# Mutating a nanobody against ribonuclease VapC

The target was ribonuclease VapC from Acidobacteriota.

Target sequence: MKRAYFDASAIAKLIREEPESLALVEFLEDPMEAVTSGLSEVEVPRALRRYGIEAGDVAEALRGFVVVSIDADIRARASALEPPAMRSLDALHLATAMAIGTDGLQIVTYDDRLAAAARAHGLVVAQPGKVPA

Starting nanobody, numbered sequentially along the chain: QVQLVESGGGLVQAGGSLRLSCAASGSNLNSIISGWYRQAPGKQRELVATILIKDSPLYADSVKGRFTISRDNAKNTVYLQMNSLKPEDTAVYYCRHLRKETYGNAVYWGQGTQVTVSS

Folding the sequences together gives this model.
Amino acid sequence: MKRAYFDASAIAKLIREEPESLALVEFLEDPMEAVTSGLSEVEVPRALRRYGIEAGDVAEALRGFVVVSIDADIRARASALEPPAMRSLDALHLATAMAIGTDGLQIVTYDDRLAAAARAHGLVVAQPGKVPA
Amino acid sequence: QVQLVESGGGLVQAGGSLRLSCAASGSNLNSIISGWYRQAPGKQRELVATILIKDSPLYADSVKGRFTISRDNAKNTVYLQMNSLKPEDTAVYYCRHLRKETYGNAVYWGQGTQVTVSS
């Protein structure tokens, strides 16, 4: 079974219409284990609040994901990730993705910094529907 | 297990309308994303319309303005209202649900309903 790690930028596109939402839905045509961090339980509601999307609606969306807690191992991994300039939330997302095992894993994110960091660490990034700059 | 049953297809003249229904059998279908796909003879299956978690609809450009997707959670049913039908809309229409399972997500497909639009 395929596995994919989604950050908040990707999950939000499954809740509210954005230019990439249609392609992201098509990406989910095949069954997969969809994984995210406990950070998304904070980031997604905050990002969508101004659009009138309630926290309960976001919580329902996240039930479709395996939500991984930020435990001591993940915190230690995130604190050590190169480069030192990486933002802490990006480090936590990346550390979580690496902790669940990278074999056959795709990182689904539309955040350019997280995408670049993931690629620099040898991870496969998917950005369905994103038009190259 | 969950079964999806499409209905409402048929033969219609160009400019006409049809309303497709997709009902889930059994208990509540905890669908995250629901949608309609179509496949014409000799062509790849394509997404027609989908409804996101907050009932936000998305449409393929070819049907935008003519088709309307909706959902009735009380009836566990997803609808596709198809207006101003064209011969190019002729296809087998399939409903699809992305559903939460205990160990991740599962995708369910209906068996399809034929829509034929004559000129």

All structures and binding effects described here were computed rather than measured.

## Step 1: S56Y/L58R

The paired CDR2 mutations S56Y/L58R were predicted to be damaging, so the starting design remained the reference, the best design so far. Binder Leu58 had rested against target Glu17, Ser21 and Leu22, while Ser56 had only grazed target Ile15 and Glu17. The mutant could not be placed reliably on the target. Replacing a packed leucine with a charged arginine may have been costly, as may the bulk of tyrosine, but the two effects could not be separated.

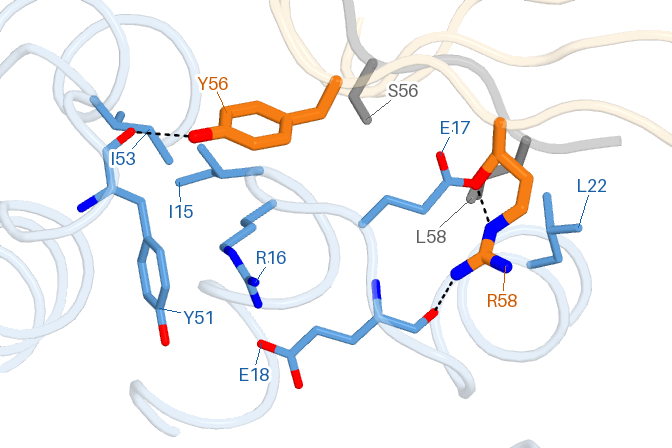
Binder mutations S56Y/L58R, with old side chains in gray, new ones in orange and target residues, including Ile15, Glu17 and Leu22, in blue. The close-ups each come from a single predicted structure, whose polar contacts are dashed; the text goes by what most predictions agree on, which may be fewer bonds.

## Step 2: I33V

Predicted affinity fell with I33V in CDR1, and the mutation was discarded. Binder Ile33 had packed against Val25 in a target helix. Valine is just one carbon smaller, yet the mutant gave no dependable model of the complex, suggesting that this hydrophobic contact needed the reach of a longer side chain.

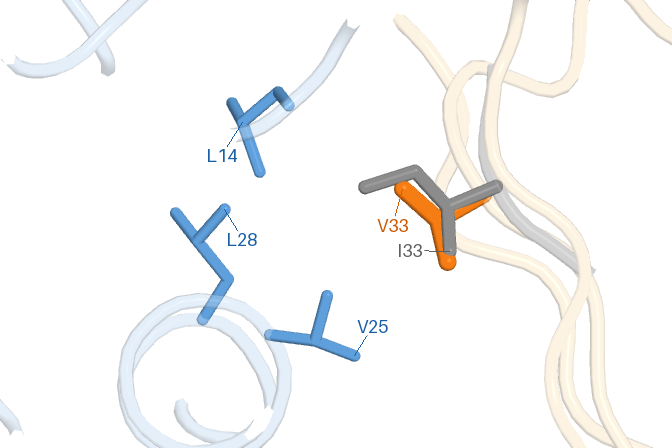
Binder mutation I33V beside target Leu14, Val25 and Leu28.

## Step 3: I53V/S56A/Y59Q

The CDR2 combination I53V/S56A/Y59Q was predicted to be tolerated, with no gain that would change the reference. Binder Val53 kept the contact that isoleucine had made with target Ala61 and added one with Glu60. Binder Ala56, like the serine before it, only brushed target Ile15, and Gln59 touched target Leu22 as lightly as tyrosine had. Little seemed to depend on these two marginal contacts.

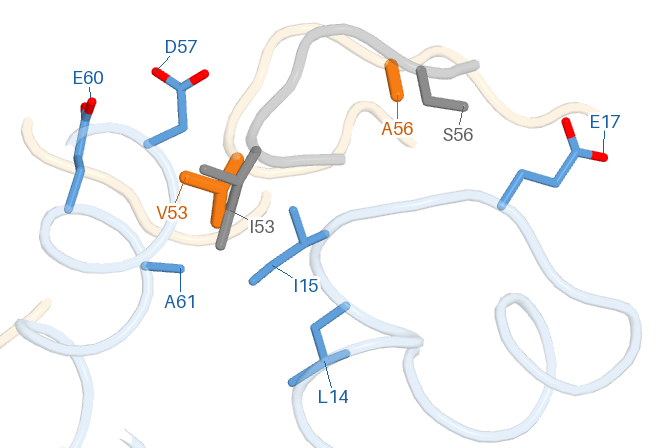
Binder mutations I53V/S56A with target Ile15, Glu17, Glu60 and Ala61.

## Step 4: K54L/Y103T

K54L/Y103T gave a better predicted binder, which became the reference. In CDR2, Lys54 had formed a salt bridge with target Asp57. Leucine gave up that charge pairing but still lay against Asp57 and also reached target Ile15. In CDR3, Tyr103 had made no consistent contact, and Thr103 just skimmed target Met1.

Elsewhere, binder Ser31 and Ser56 gained hydrogen bonds to the target backbone, while some packing by binder Ile32, Thr50 and Lys100 disappeared. Exposed salt bridges often contribute little because water competes for both charges, so covering Ile15 was plausibly a good exchange, although neither mutation was tested alone.

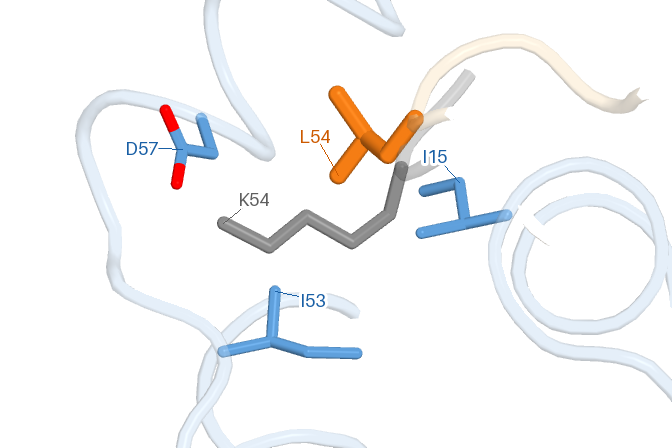
Binder mutation K54L near target Ile15, Ile53 and Asp57.

## Step 5: L52I

With L52I in CDR2, predicted affinity fell, and leucine was retained. Binder Leu52 had packed against target Leu14 and Arg16. Isoleucine kept both and added Ile15, but the nanobody shifted on the target. Binder Ile53 gained a backbone hydrogen bond with target Leu14, whereas the hydrogen bonds from binder Ser31 and Ser56 were lost, as was a salt bridge between binder Arg96 and target Glu29. Isoleucine branches closer to the backbone than leucine, and accommodating that shape may have compromised the wider fit.

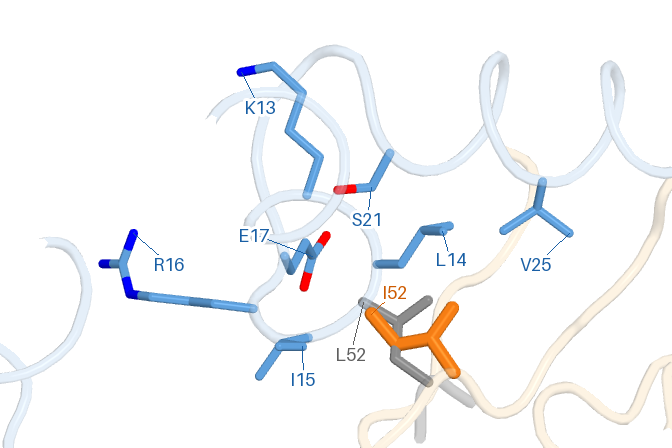
Binder mutation L52I among target Leu14, Ile15, Arg16 and Val25.

## Step 6: I53G

The CDR2 mutation I53G produced a poorer predicted binder and was dropped. Binder Ile53 had sat against target Ala61, whereas glycine made only a glancing contact with target Leu14. Renewed packing between binder Thr50 and target Val25 did not compensate. Since valine had been tolerated in step 3, the position appeared to need a hydrophobic side chain, though not necessarily isoleucine. Glycine may also have loosened the loop.

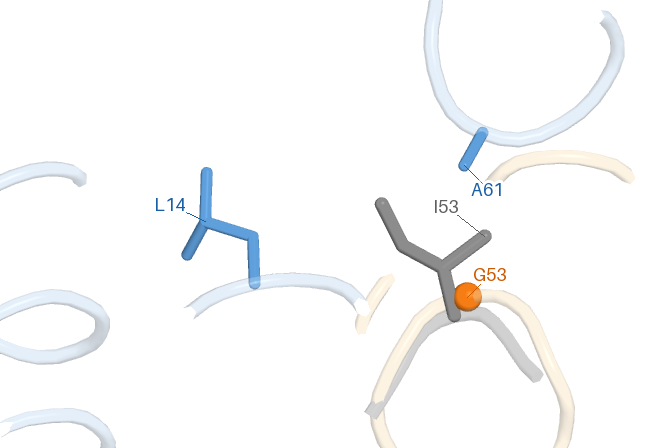
Binder mutation I53G with target Leu14 and Ala61.

## Step 7: L52I/S56F

L52I/S56F was predicted to be damaging, leaving the reference unchanged. Binder Ile52 again added target Ile15 to its neighbors, and again binder Ser31 lost its hydrogen bond and Arg96 its salt bridge. Binder Phe56 leaned on target Glu17 but could not supply the hydrogen bond that serine had made to that residue's backbone. Because L52I had been unfavorable alone, the result showed only that phenylalanine did not rescue it.

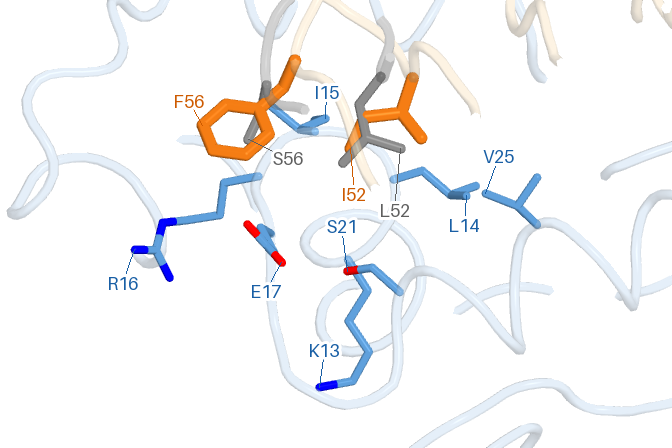
Binder mutations L52I/S56F along the target segment from Lys13 to Glu17.

## Step 8: L58M/T102S

Combining L58M in CDR2 with T102S in CDR3 lowered predicted affinity, and neither was kept. Binder Met58 met the same target residues as leucine had: Glu17, Ser21 and Leu22. Binder Ser102, lacking threonine's methyl group, lost the contact with target Val66. CDR2 gained contacts around target Leu14 and Ile15, but binder Ser31 and Ser56 lost their hydrogen bonds. Either the missing methyl group or methionine's greater flexibility could have contributed.

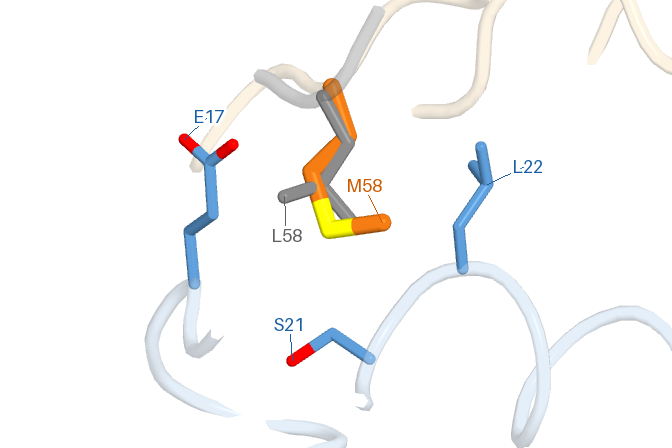
Binder mutation L58M against target Glu17, Ser21 and Leu22.

## Step 9: G104I

G104I in CDR3 was predicted to be advantageous and was carried into the reference. Binder Gly104 had hovered at the edge of target Met1, Met32 and Glu33, whereas isoleucine packed against Met1, Pro31 and Met32. Binder Ile32, Thr50 and Leu52 also gained packing, although the hydrogen bonds from Ser31 and Ser56 were lost. The likeliest explanation was that the new side chain covered a largely nonpolar patch that glycine had left unused.

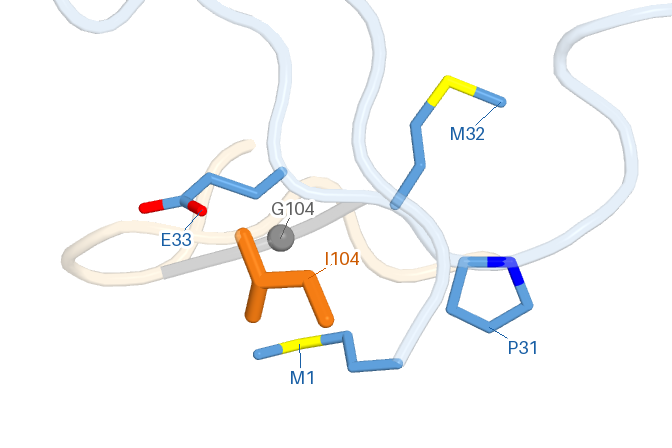
Binder mutation G104I with target Met1, Pro31, Met32 and Glu33.

## Step 10: L52N/L54T/N105G

Predicted affinity fell sharply with L52N/L54T/N105G, and the set was rejected. In the reference, binder Leu52 had covered target Leu14, Ile15 and Arg16, and binder Leu54 had covered target Ile15, Asp57 and Ala61. In CDR3, Asn105 had shared a backbone hydrogen bond with target Met32.

No reliable binding arrangement emerged for the mutant. Making both leucines polar probably disrupted a hydrophobic cluster, and glycine may have made the CDR3 backbone harder to hold in place, but the share of each mutation remained unknown.

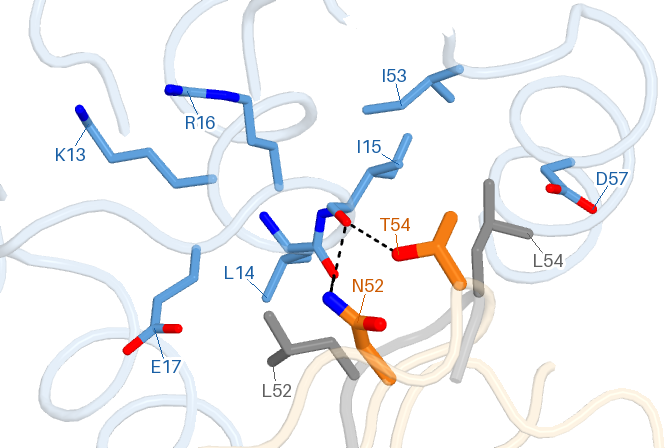
Binder mutations L52N/L54T near target Leu14, Ile15, Arg16 and Asp57.

## Step 11: S56E/L98I

Predicted affinity rose with S56E/L98I, establishing a new reference. Binder Ser56 had been only loosely adjacent to target Ile15 and Glu17. The longer glutamate packed against target Arg16, formed a salt bridge with it and hydrogen bonded to the Glu17 backbone, though it also came near the negative charge of Glu17. In CDR3, Ile98 preserved leucine's contact with target Leu28.

Among other adjustments, binder Leu54 left target Asp57 for target Ile53 and Glu60. Pairing with Arg16 seemed the most direct explanation for the gain, but a contribution from L98I could not be excluded.

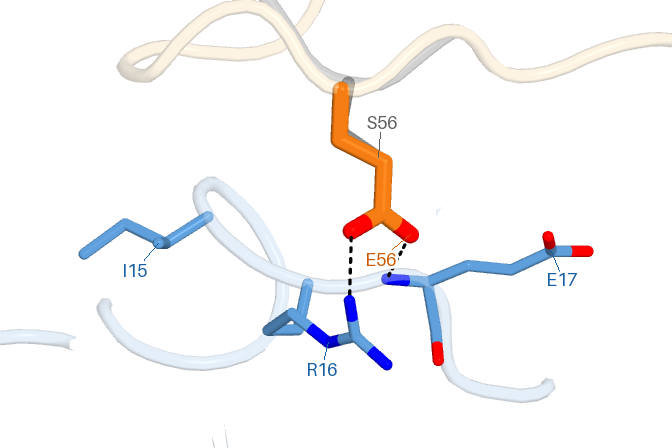
Binder mutation S56E beside target Ile15, Arg16 and Glu17.

## Step 12: L29T/I33L/I53L

The triple mutant L29T/I33L/I53L was a better predicted binder and replaced the reference. In CDR2, Leu53 retained isoleucine's backbone hydrogen bond with target Leu14 and its packing against Leu14 and Ala61. It added contact with target Ile15 and a hydrogen bond from its own backbone to target Arg63.

In CDR1, neither residue at position 29 engaged the target consistently, and Leu33 kept only a light touch on target Leu28, losing faint ones on Leu14 and Val25. The contacts thus pointed toward position 53, without isolating it as the cause.

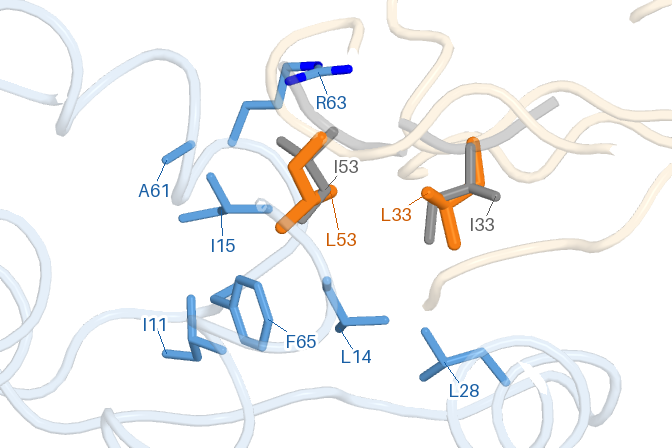
Binder mutations I33L/I53L with target Leu14, Ile15, Leu28, Ala61 and Arg63.

## Step 13: N28I/K100R

N28I/K100R left predicted affinity about the same and was not adopted. Position 28 in CDR1 had no lasting target contact before or after. In CDR3, Arg100 retained lysine's packing against target Gly64 and its hydrogen bond to the Phe65 backbone, adding a bond to the Arg63 backbone and contact with Val66. The contacts did not explain why these additions brought no benefit.

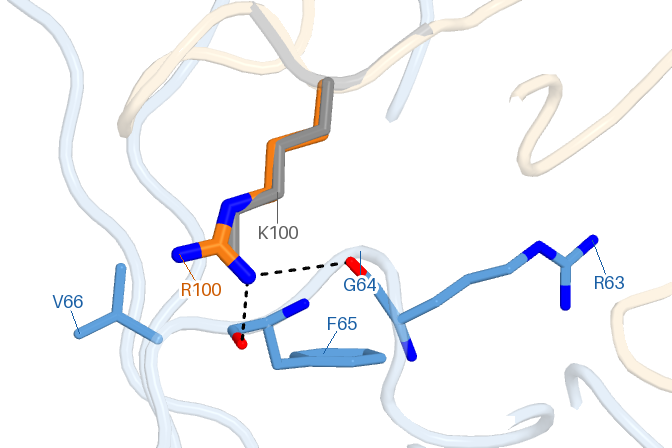
Binder mutation K100R along target Arg63, Gly64, Phe65 and Val66.

## Step 14: R99I

R99I in CDR3 was predicted to be tolerated but offered no advantage, so the reference kept arginine. Neither side chain made a steady contact with the target, which probably explained why so large a chemical change mattered so little.

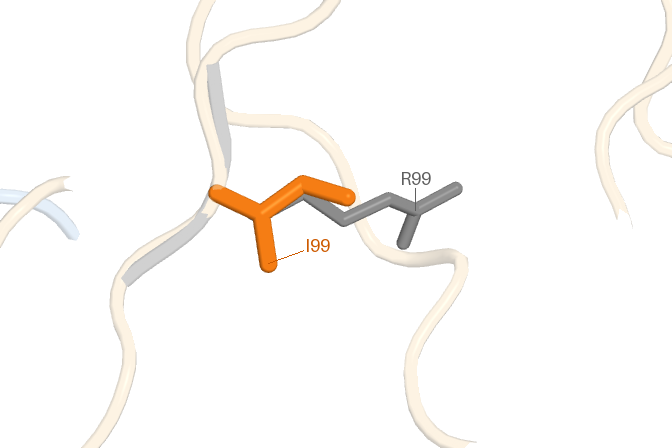
Binder mutation R99I, with no target residue close enough to be drawn.

## Step 15: S31V

Predicted binding was essentially unchanged by S31V in CDR1, and serine stayed. Binder residue 31 hydrogen bonded to target Arg63 through its backbone, an interaction available to either amino acid. Neighboring Ile32 gained packing against target Arg63, to no evident effect.

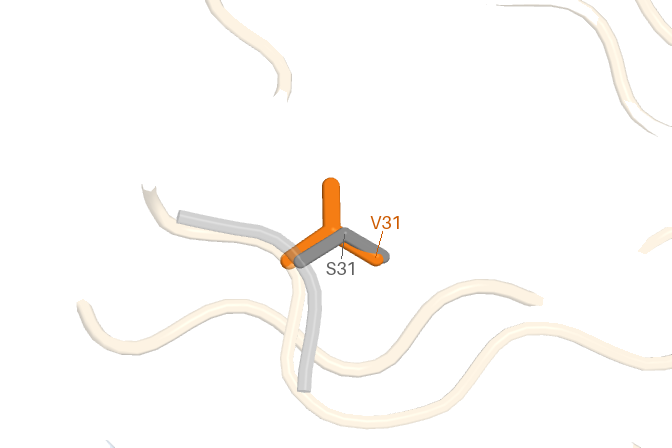
Binder mutation S31V, with no target residue near enough to appear.

## Step 16: L52V

L52V in CDR2 was predicted to be severely damaging, and the reference stood. Binder Leu52 had spanned target Leu14, Ile15 and Arg16, whereas valine reached only Leu14. The backbones of binder Ile32 and Leu53 also lost their hydrogen bonds to target Arg63, and framework Leu47 lost contact with target Val25. Together with L52I, this suggested that the site depended on both the length of leucine and the position of its branch.

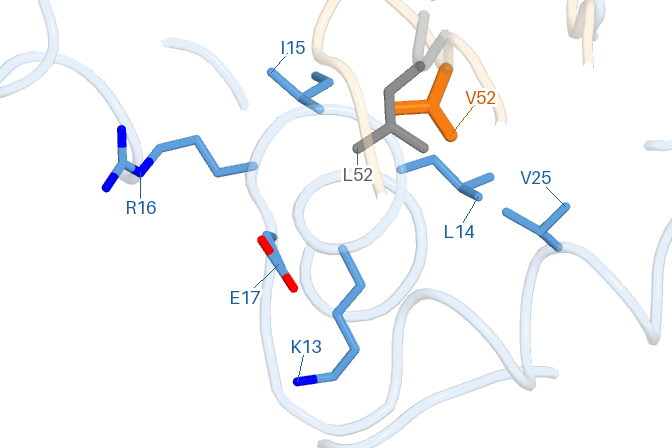
Binder mutation L52V among target Leu14, Ile15, Arg16 and Val25.

## The resulting design

The best design was the reference from step 12, which carried L29T/I33L/I53L/K54L/S56E/L98I/Y103T/G104I. It was a far better predicted binder than the starting nanobody, and its interface was modelled with confidence.

Final sequence: QVQLVESGGGLVQAGGSLRLSCAASGSNTNSILSGWYRQAPGKQRELVATILLLDEPLYADSVKGRFTISRDNAKNTVYLQMNSLKPEDTAVYYCRHIRKETTINAVYWGQGTQVTVSS

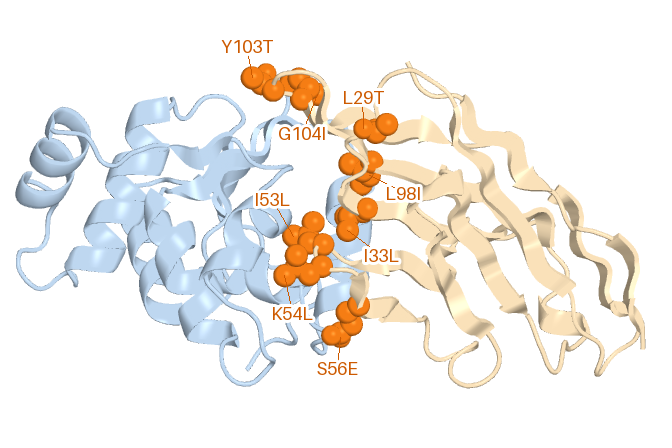
The final complex, with the target in pale blue, the binder in pale orange and side chains that differ from the start as orange spheres.

## What the target favored

The predictions favored a hydrophobic CDR2, with leucines at binder positions 52, 53 and 54 gathered around target Ile15 and extending to Leu14 and Ala61. Beside them, they favored a design with Glu56 paired with target Arg16 and Leu58 against target Ser21 and Leu22. The evidence for Leu52 came from single mutations, while the particular choices at 53, 54, 56 and 58 rested on combinations.

In CDR3, the predictions preferred isoleucine to glycine at 104, next to target Met1 and Met32. Binder Asn105 and either lysine or arginine at 100 supplied hydrogen bonds to the target backbone. Framework Tyr37 and Leu47 engaged the target helix bearing Val25 and Glu29, though neither was varied. Binder positions 28, 31 and 99 accepted the substitutions tried.

The changes to avoid, according to the predictions, were isoleucine and especially valine at binder position 52, glycine at 53 and valine at 33. Combinations that placed polar residues at 52 and 54, put an aromatic ring at 56 or replaced Leu58 were also disfavored. Overall, the modelled target rewarded aliphatic side chains of suitable length and shape, bordered by backbone hydrogen bonds and a complementary charge.